# Shaping a minibinder against an ArsR family regulator

The target is an ArsR family transcriptional regulator from Burkholderiales, or possibly one domain of it. The site is mostly helical, with a hydrophobic middle of phenylalanines, leucines and alanines, and charged residues around the rim.

Target sequence: MSASGTSDSDRVFELAAELFGLLSAPIRLRIVCELLDGEQNVGQLTERVGASQPNLSQHLATLYRCGILARRRVGAQVWYRIANDRVQVLCEAVRDGSKI

The starting design, a helical minibinder of 78 residues: MSAEERVREIVEENRDNFGEEVLKEAFKEMGFSDSEIEKAIRALKKIHGEKIYEYFQENPEKAFLFVLIVKELLKEAQ

Modelled complex:
């Protein structure tokens, strides 16, 4: 559990390397960046990220299982949002810096 | 120029010979101690292998991403 390792400085660096692996995948980083301004459903994400829906759904599931994203069902639509404030702040920094 | 912007420049300026020393310089610019840097590099290589530096050469923004992730997680660990 990443929270249980916060007092161990070696474990925090391993968590950083693991989180890096999750976010270094271009499609997963793109998904999180598209969600910075609010939740979106799978259709919106598919369109904005430019991936096939099965491929996108696989990455959304990965991000959900690890706790980076939360989701809710509204009718036939599944909506995703960022569930981790640290990831929110981190990805805002990456998005702002990409223009330079 | 922010430390984050300077780190991005360090990574880009050294992409042709990117290696562990360039990554260490990036961490130093962000203000990490030698001990923190050694631990971060050790964790990175343990999980992703030495080939990660070839990846950073082709994707310098990913080296910057790793430095930022370490910064955010270490900040929250305090």
């Amino acid at each position: 559990m990443s929270a249980s390792g916060t007092s161990d400085s070696d474990r925090v660096f391993e968590l950083a390397a693991e989180l890096f692996g999750l976010l270094s995948a271009p499609i997963r980083l793109r998904i999180v960046c598209e969600l910075l301004d609010g939740e979106q459903n799978v259709g919106q994400l598919t369109e904005r990220v430019g991936a096939s829906q099965p491929n996108l759904s696989q990455h959304l599931a990965t991000l959900y299982r690890c706790g980076i994203l939360a989701r809710r069902r509204v009718g036939a639509q599944v909506w995703y949002r960022i569930a981790n404030d640290r990831v929110q702040v981190l990805c805002e920094a990456v998005r702002d810096g990409s223009k330079i | 120029m922010s430390a984050e912007e300077r780190v991005r420049e360090i990574v880009e300026e050294n992409r042709d010979n990117f290696g562990e020393e360039v990554l260490k310089e990036a961490f130093k610019e962000m203000g990490f101690s030698d001990s923190e840097i050694e631990k971060a590099i050790r964790a990175l290589k343990k999980i992703h292998g030495e080939k990660i530096y070839e990846y950073f050469q082709e994707n310098p923004e990913k080296a910057f991403l790793f430095v930022l992730i370490v910064k955010e997680l270490l900040k929250e660990a305090q």

All the structures and binding outcomes here are computed, and none has been measured. The binder engages the site mainly through its helices 3 and 5. Each design is made from the baseline, meaning the best design so far. Mutations are always in the binder, and target residues are identified as such.

## The charged rim and the start of helix 5

The first design is K39R, on helix 3, where the lysine hydrogen-bonds to target S9, forms a salt bridge with target D10 and leans on target F13. The mutation makes predicted binding essentially no different. Arginine keeps the same partners, so either long, positive side chain apparently serves, and the baseline stands.

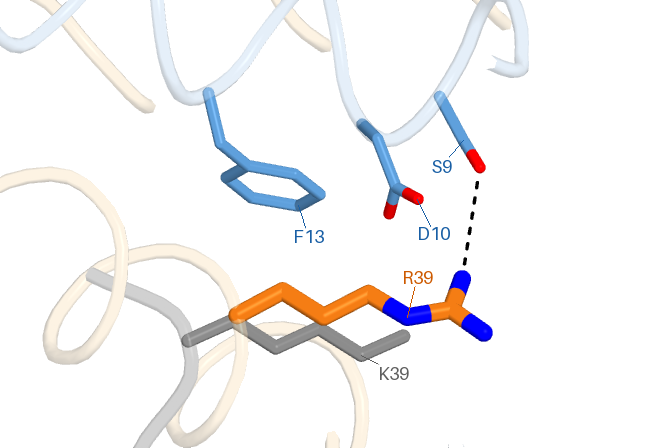
K39R beside target S9, D10 and F13, with the old side chain gray, the new one orange and the target's residues blue. Here and below, any dashes link polar atoms that lie close in one sampled model; some don't hold up in repeat predictions, and the text doesn't count them.

In I47K/K62M/L68V, the isoleucine on helix 3 starts out against target E14, A17 and E18. On helix 5, K62 lies along target F20 and S24, hydrogen-bonding to the serine's backbone, while L68 only grazes target L90, A93 and V94. With these mutations, the modelled complex seems more tightly bound, and this becomes the baseline.

M62 gives up the hydrogen bond but adds target P26, V68 settles on target V94, and K47 keeps only target A17. Binder K46 loses its salt bridge to target E14. Better nonpolar packing along helix 5 may outweigh the losses, though no single mutation can be credited.

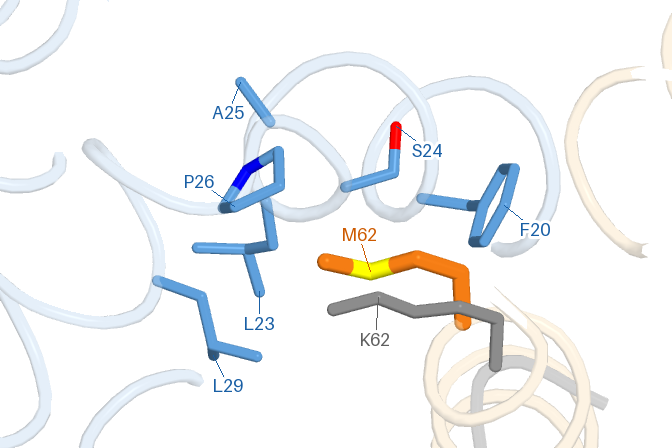
K62M among target F20, S24, P26 and L29.

R8F/K39R pairs the rim mutation with one on helix 1. R8 hydrogen-bonds to the backbone of target G97 and touches target S98, and in this baseline K39 contacts only target F13. Should both mutations be made, recognition of the target is predicted to improve, and both carry forward.

F8 rests on target S98, while R39 adds target S9 and a salt bridge to target D10. Binder F64 now meets target V94 and G97, and binder V68 reaches target L90. Since K39R was neutral earlier, I suspect the phenylalanine helps seat this edge, but it is never tested alone.

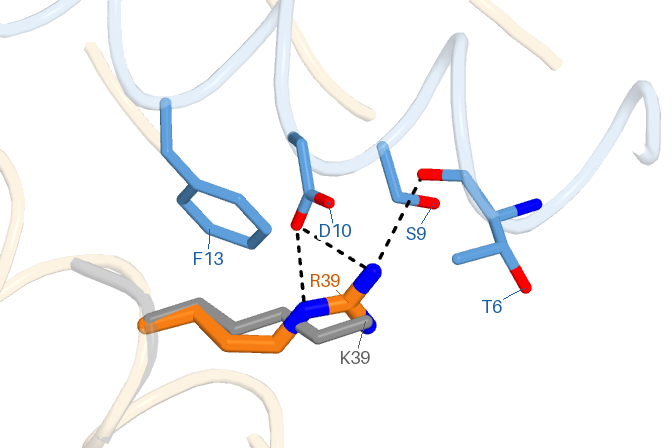
K39R with target T6, S9, D10 and F13.

## Helix 2 and the loop before helix 5

E25R reverses a charge on helix 2, where the glutamate has no lasting contact with the target. In the model, it renders the binder no more or less sticky toward the target, and it is not kept. Binder E5 picks up target K99, but the arginine finds no steady partner, which probably explains the indifference.

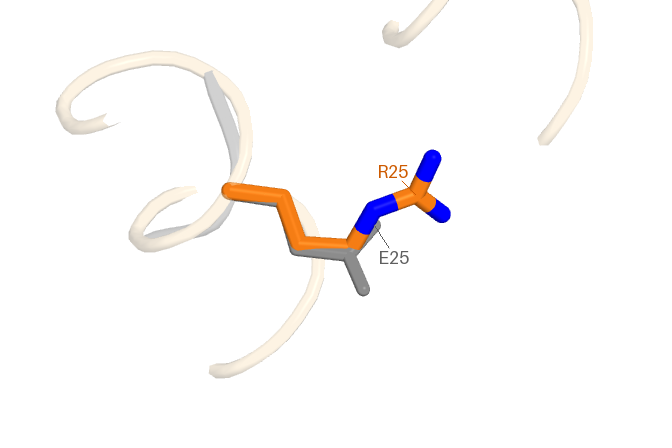
E25R, with no target residue near enough to be drawn.

N59R changes a loop asparagine that just brushes target P26. If it is made, the binder is expected to bind the target better, so it joins the baseline. Arginine packs against that proline, probably because its longer chain can lay methylene groups on a ring that asparagine hardly reaches.

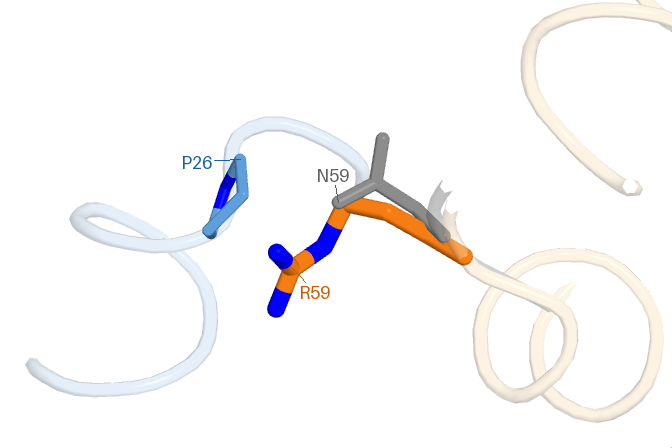
N59R next to target P26.

## Along helix 5

F64D/I69V/L73Y alters a stretch of the hydrophobic face. F64 covers target V94 and G97, I69 sits among target A16, L19, F20 and L90, and L73 meets target L15, A16 and R86. The combination makes predicted binding much weaker and is discarded.

D64 merely skims target S98 and V69 loses target F20, although Y73 adds target V12 and L19. A carboxylate beside a nonpolar patch and a smaller side chain in the core are both plausible costs, but their effects cannot be separated from the tyrosine's.

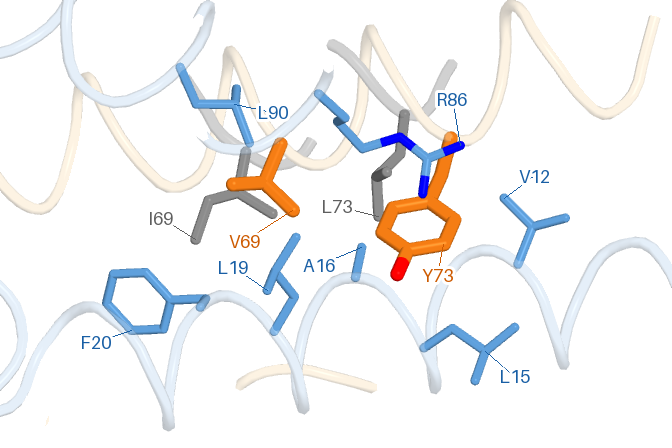
L73Y and I69V facing target V12, L15, A16, L19, F20, R86 and L90.

Next is M62V/L74W/E76W. M62 spans target F20, S24, P26 and L29, L74 touches target V12 and F13, and E76 forms a salt bridge with target R86. With these mutations, the computed complex seems far more loosely bound, so the baseline holds.

V62 retains only target F20. W76 still touches target R86 but cannot pair with its charge, and W74 adds target S9. The shorter reach at 62 and the missing salt bridge may both contribute.

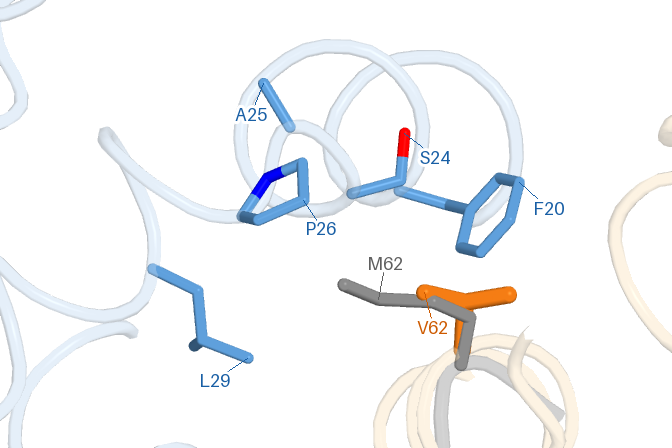
M62V with target F20, S24, A25, P26 and L29.

L73M replaces the leucine lying against target L15, A16 and R86. Should it be made, recognition is predicted to continue much as before, and leucine stays. Methionine keeps the same neighbours, as one might expect of a flexible hydrophobe of similar size. Binder K46 regains its salt bridge to target E14, with no evident benefit.

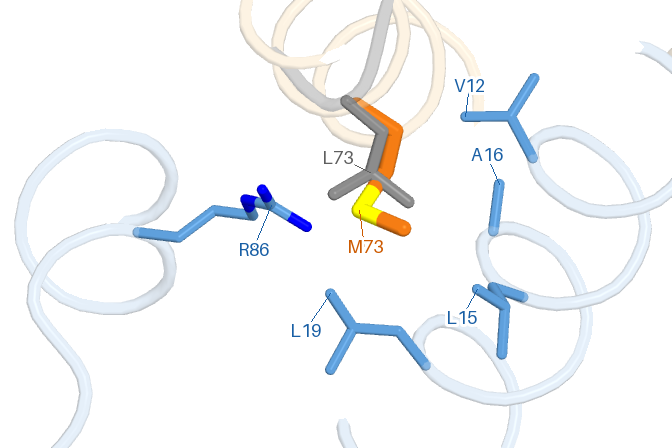
L73M near target L15, A16 and R86.

E5S/I69M combines a helix 1 position that scarcely reaches target G97 with the isoleucine enclosed by target A16, L19, F20 and L90. In the prediction, the pair renders the binder far less sticky, and it is dropped. Both new residues keep the old partners, while binder L65 loses target S24. The contacts explain little, though the more enclosed position 69 is the likelier source of trouble.

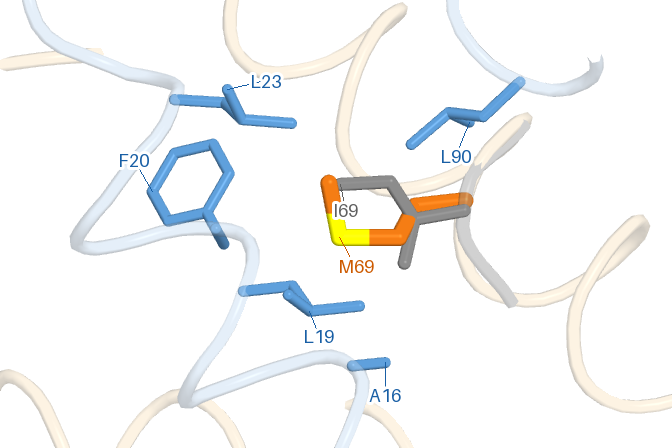
I69M among target A16, L19, F20, L23 and L90.

## Helices 3 and 5 around the target's phenylalanines

In A40F/M62V/F64L, the alanine on helix 3 faces target F13, the methionine contacts target F20, S24, P26 and L29, and the phenylalanine lies on target V94 and G97. If all three are mutated, the binder is predicted to bind far worse, and the design is set aside.

The binder can no longer be placed reliably, so there are no new contacts to read. A ring in place of a methyl group could crowd target F13, and M62V has now appeared in two poor designs, but neither suspect is isolated.

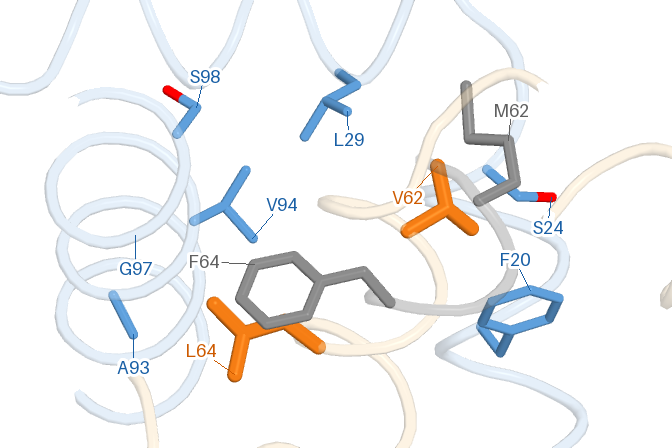
M62V and F64L with target F20, S24, L29, V94, G97 and S98.

L44F changes a helix 3 leucine that rests on target F20. It makes computed binding much weaker, so leucine is retained. The new ring still touches target F20, and binder A43 even gains target E14, so lost contacts are no explanation. My guess is that the space suits leucine and accommodates a rigid aromatic poorly.

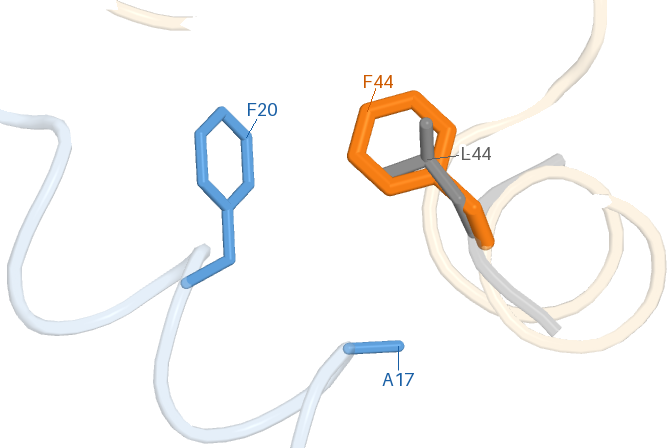
L44F beside target A17 and F20.

R39K reverts the arginine that hydrogen-bonds to target S9, pairs with target D10 and leans on target F13. With lysine back, the modelled complex seems about as tightly bound, and the baseline keeps arginine. The hydrogen bond goes while the salt bridge and packing survive, suggesting that this bond adds little.

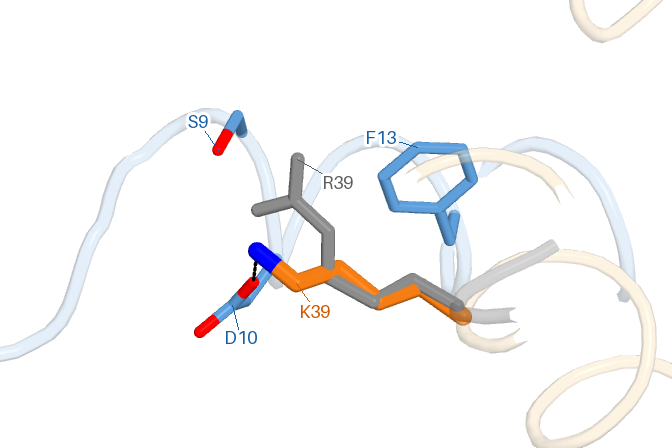
R39K with target S9, D10 and F13.

I69L exchanges isoleucine for its isomer in the pocket formed by target A16, L19, F20 and L90. Should this swap be made, recognition is expected to deteriorate sharply, and it is not adopted. Leucine loses target A16. Farther off, binder M62 leaves target P26 and binder V68 leaves target L90, while binder Y55 gains packing on target F20 and S24. Moving one branch point seems enough to change how helix 5 sits.

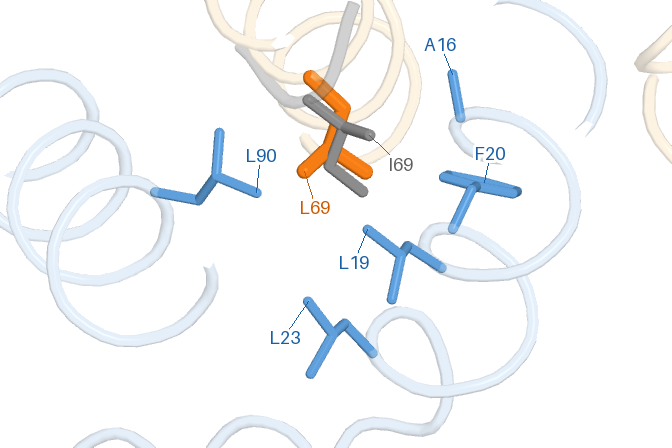
I69L surrounded by target A16, L19, F20, L23 and L90.

I69M, now on its own, replaces the same isoleucine in the same pocket. In the model it renders the binder much less sticky, so I69 stays. Methionine keeps all the old partners and adds target L23, so the contacts alone would mislead us. This mutation could account for the E5S/I69M result. Taken with leucine, and less directly valine, it suggests that the pocket favors isoleucine's particular combination of size and branching.

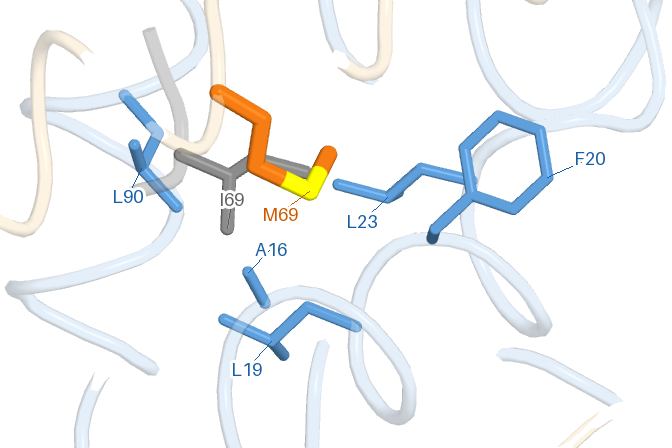
I69M with target A16, L19, F20, L23 and L90.

## The target's C-terminal helix and the polar edges

F64L, by itself, replaces the ring lying over target V94 and G97. If it is made, the binder is predicted to bind better, and this becomes the baseline. Leucine holds both contacts and adds target S98. Binder E4 reaches target A93, binder L65 reaches target V94, and binder R42 forms a salt bridge with target D10.

A smaller hydrophobe probably lets the surfaces close together. The poor showing of A40F/M62V/F64L therefore presumably came from the other mutations or from the combination.

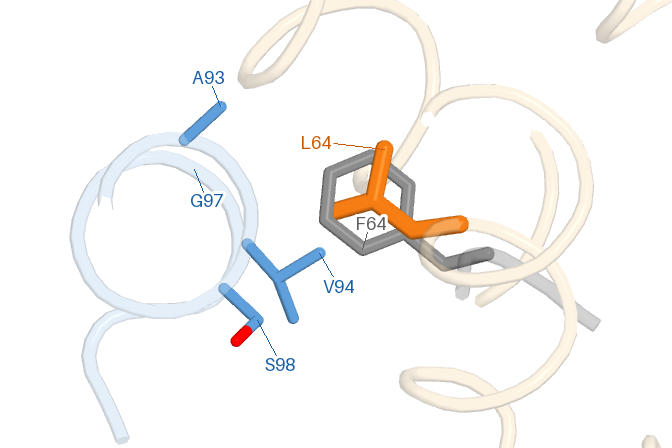
F64L against target A93, V94, G97 and S98.

L64I shifts the branch point of that leucine, which contacts target V94, G97 and S98. It makes predicted binding far weaker, and leucine remains. Isoleucine has no stable contact with the target, and helix 1 loses contacts with target A93, G97 and S98 while picking up target I100. Branching next to the backbone seems to fit badly here, the reverse of the preference at binder position 69.

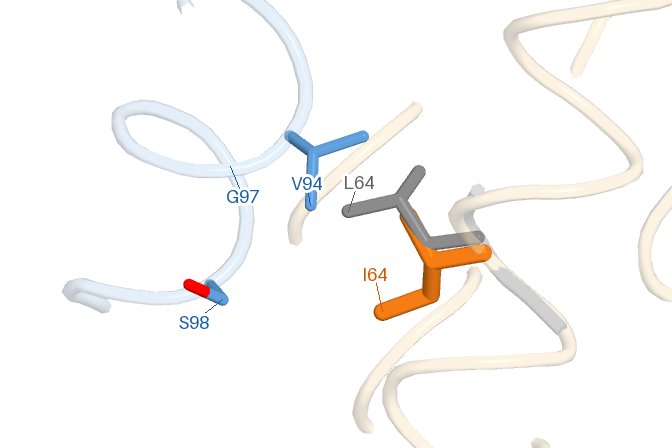
L64I near target V94, G97 and S98.

R39N/H48Q/E72V alters three polar residues. R39 engages target S9, D10 and F13, H48 hydrogen-bonds to the backbone of target A17 and touches target F20, and E72 lies against target R86 and L90. With these mutations, the computed complex seems about as tightly bound, and the baseline is unchanged.

N39 keeps target F13, Q48 keeps target F20 and V72 keeps target L90. Both hydrogen bonds disappear, as do the salt bridges from binder positions 39 and 42 to target D10. These polar links appear dispensable, unless gains and losses among the mutations cancel.

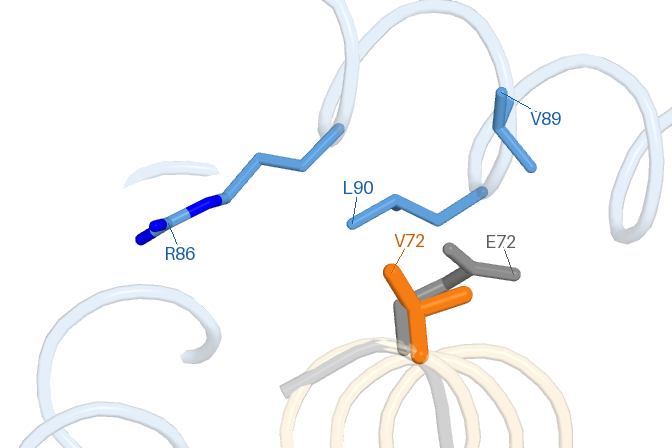
E72V beside target R86, V89 and L90.

## The whole interface

The best design is R8F/K39R/I47K/N59R/K62M/F64L/L68V. It is predicted to bind far better than the starting design, and its interface is modelled with confidence.

Its sequence: MSAEERVFEIVEENRDNFGEEVLKEAFKEMGFSDSEIERAIRALKKKHGEKIYEYFQERPEMALLFVVIVKELLKEAQ

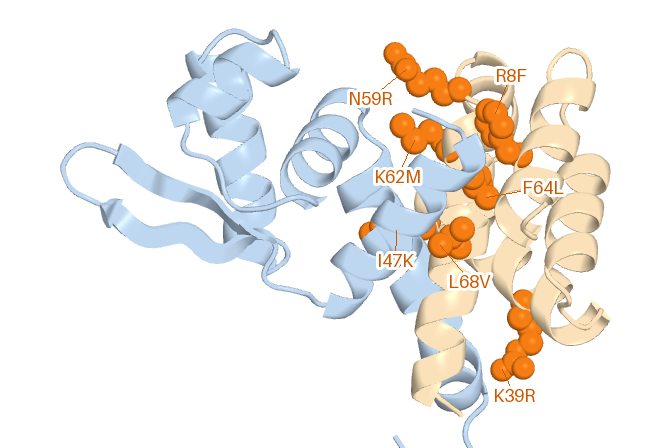
The final complex, with the target pale blue, the binder pale orange and the side chains that differ from the start as orange spheres.

The predictions favor a closely fitted hydrophobic face on helix 5, with helix 3 helping to enclose target F13 and F20. The clearest preferences in the binder are isoleucine at 69, leucine at 64 and leucine at 44, with arginine at 59 reaching target P26. Methionine at 62, valine at 68 and phenylalanine at 8 belong to favored combinations, although their separate contributions are unknown. There is more latitude at 39, which takes lysine or arginine, at 73, which takes leucine or methionine, and apparently at 48 and 72.

The predictions argue against leucine or methionine at 69, isoleucine at 64 and phenylalanine at 44. On the weaker evidence of combined mutations, they also discourage a negative charge at 64, valine at 62 or 69, and large aromatics at 40, 73, 74 and 76. Overall, they favor matching the shape of each nonpolar side chain to its patch of the target over adding bulk or collecting polar contacts at the rim.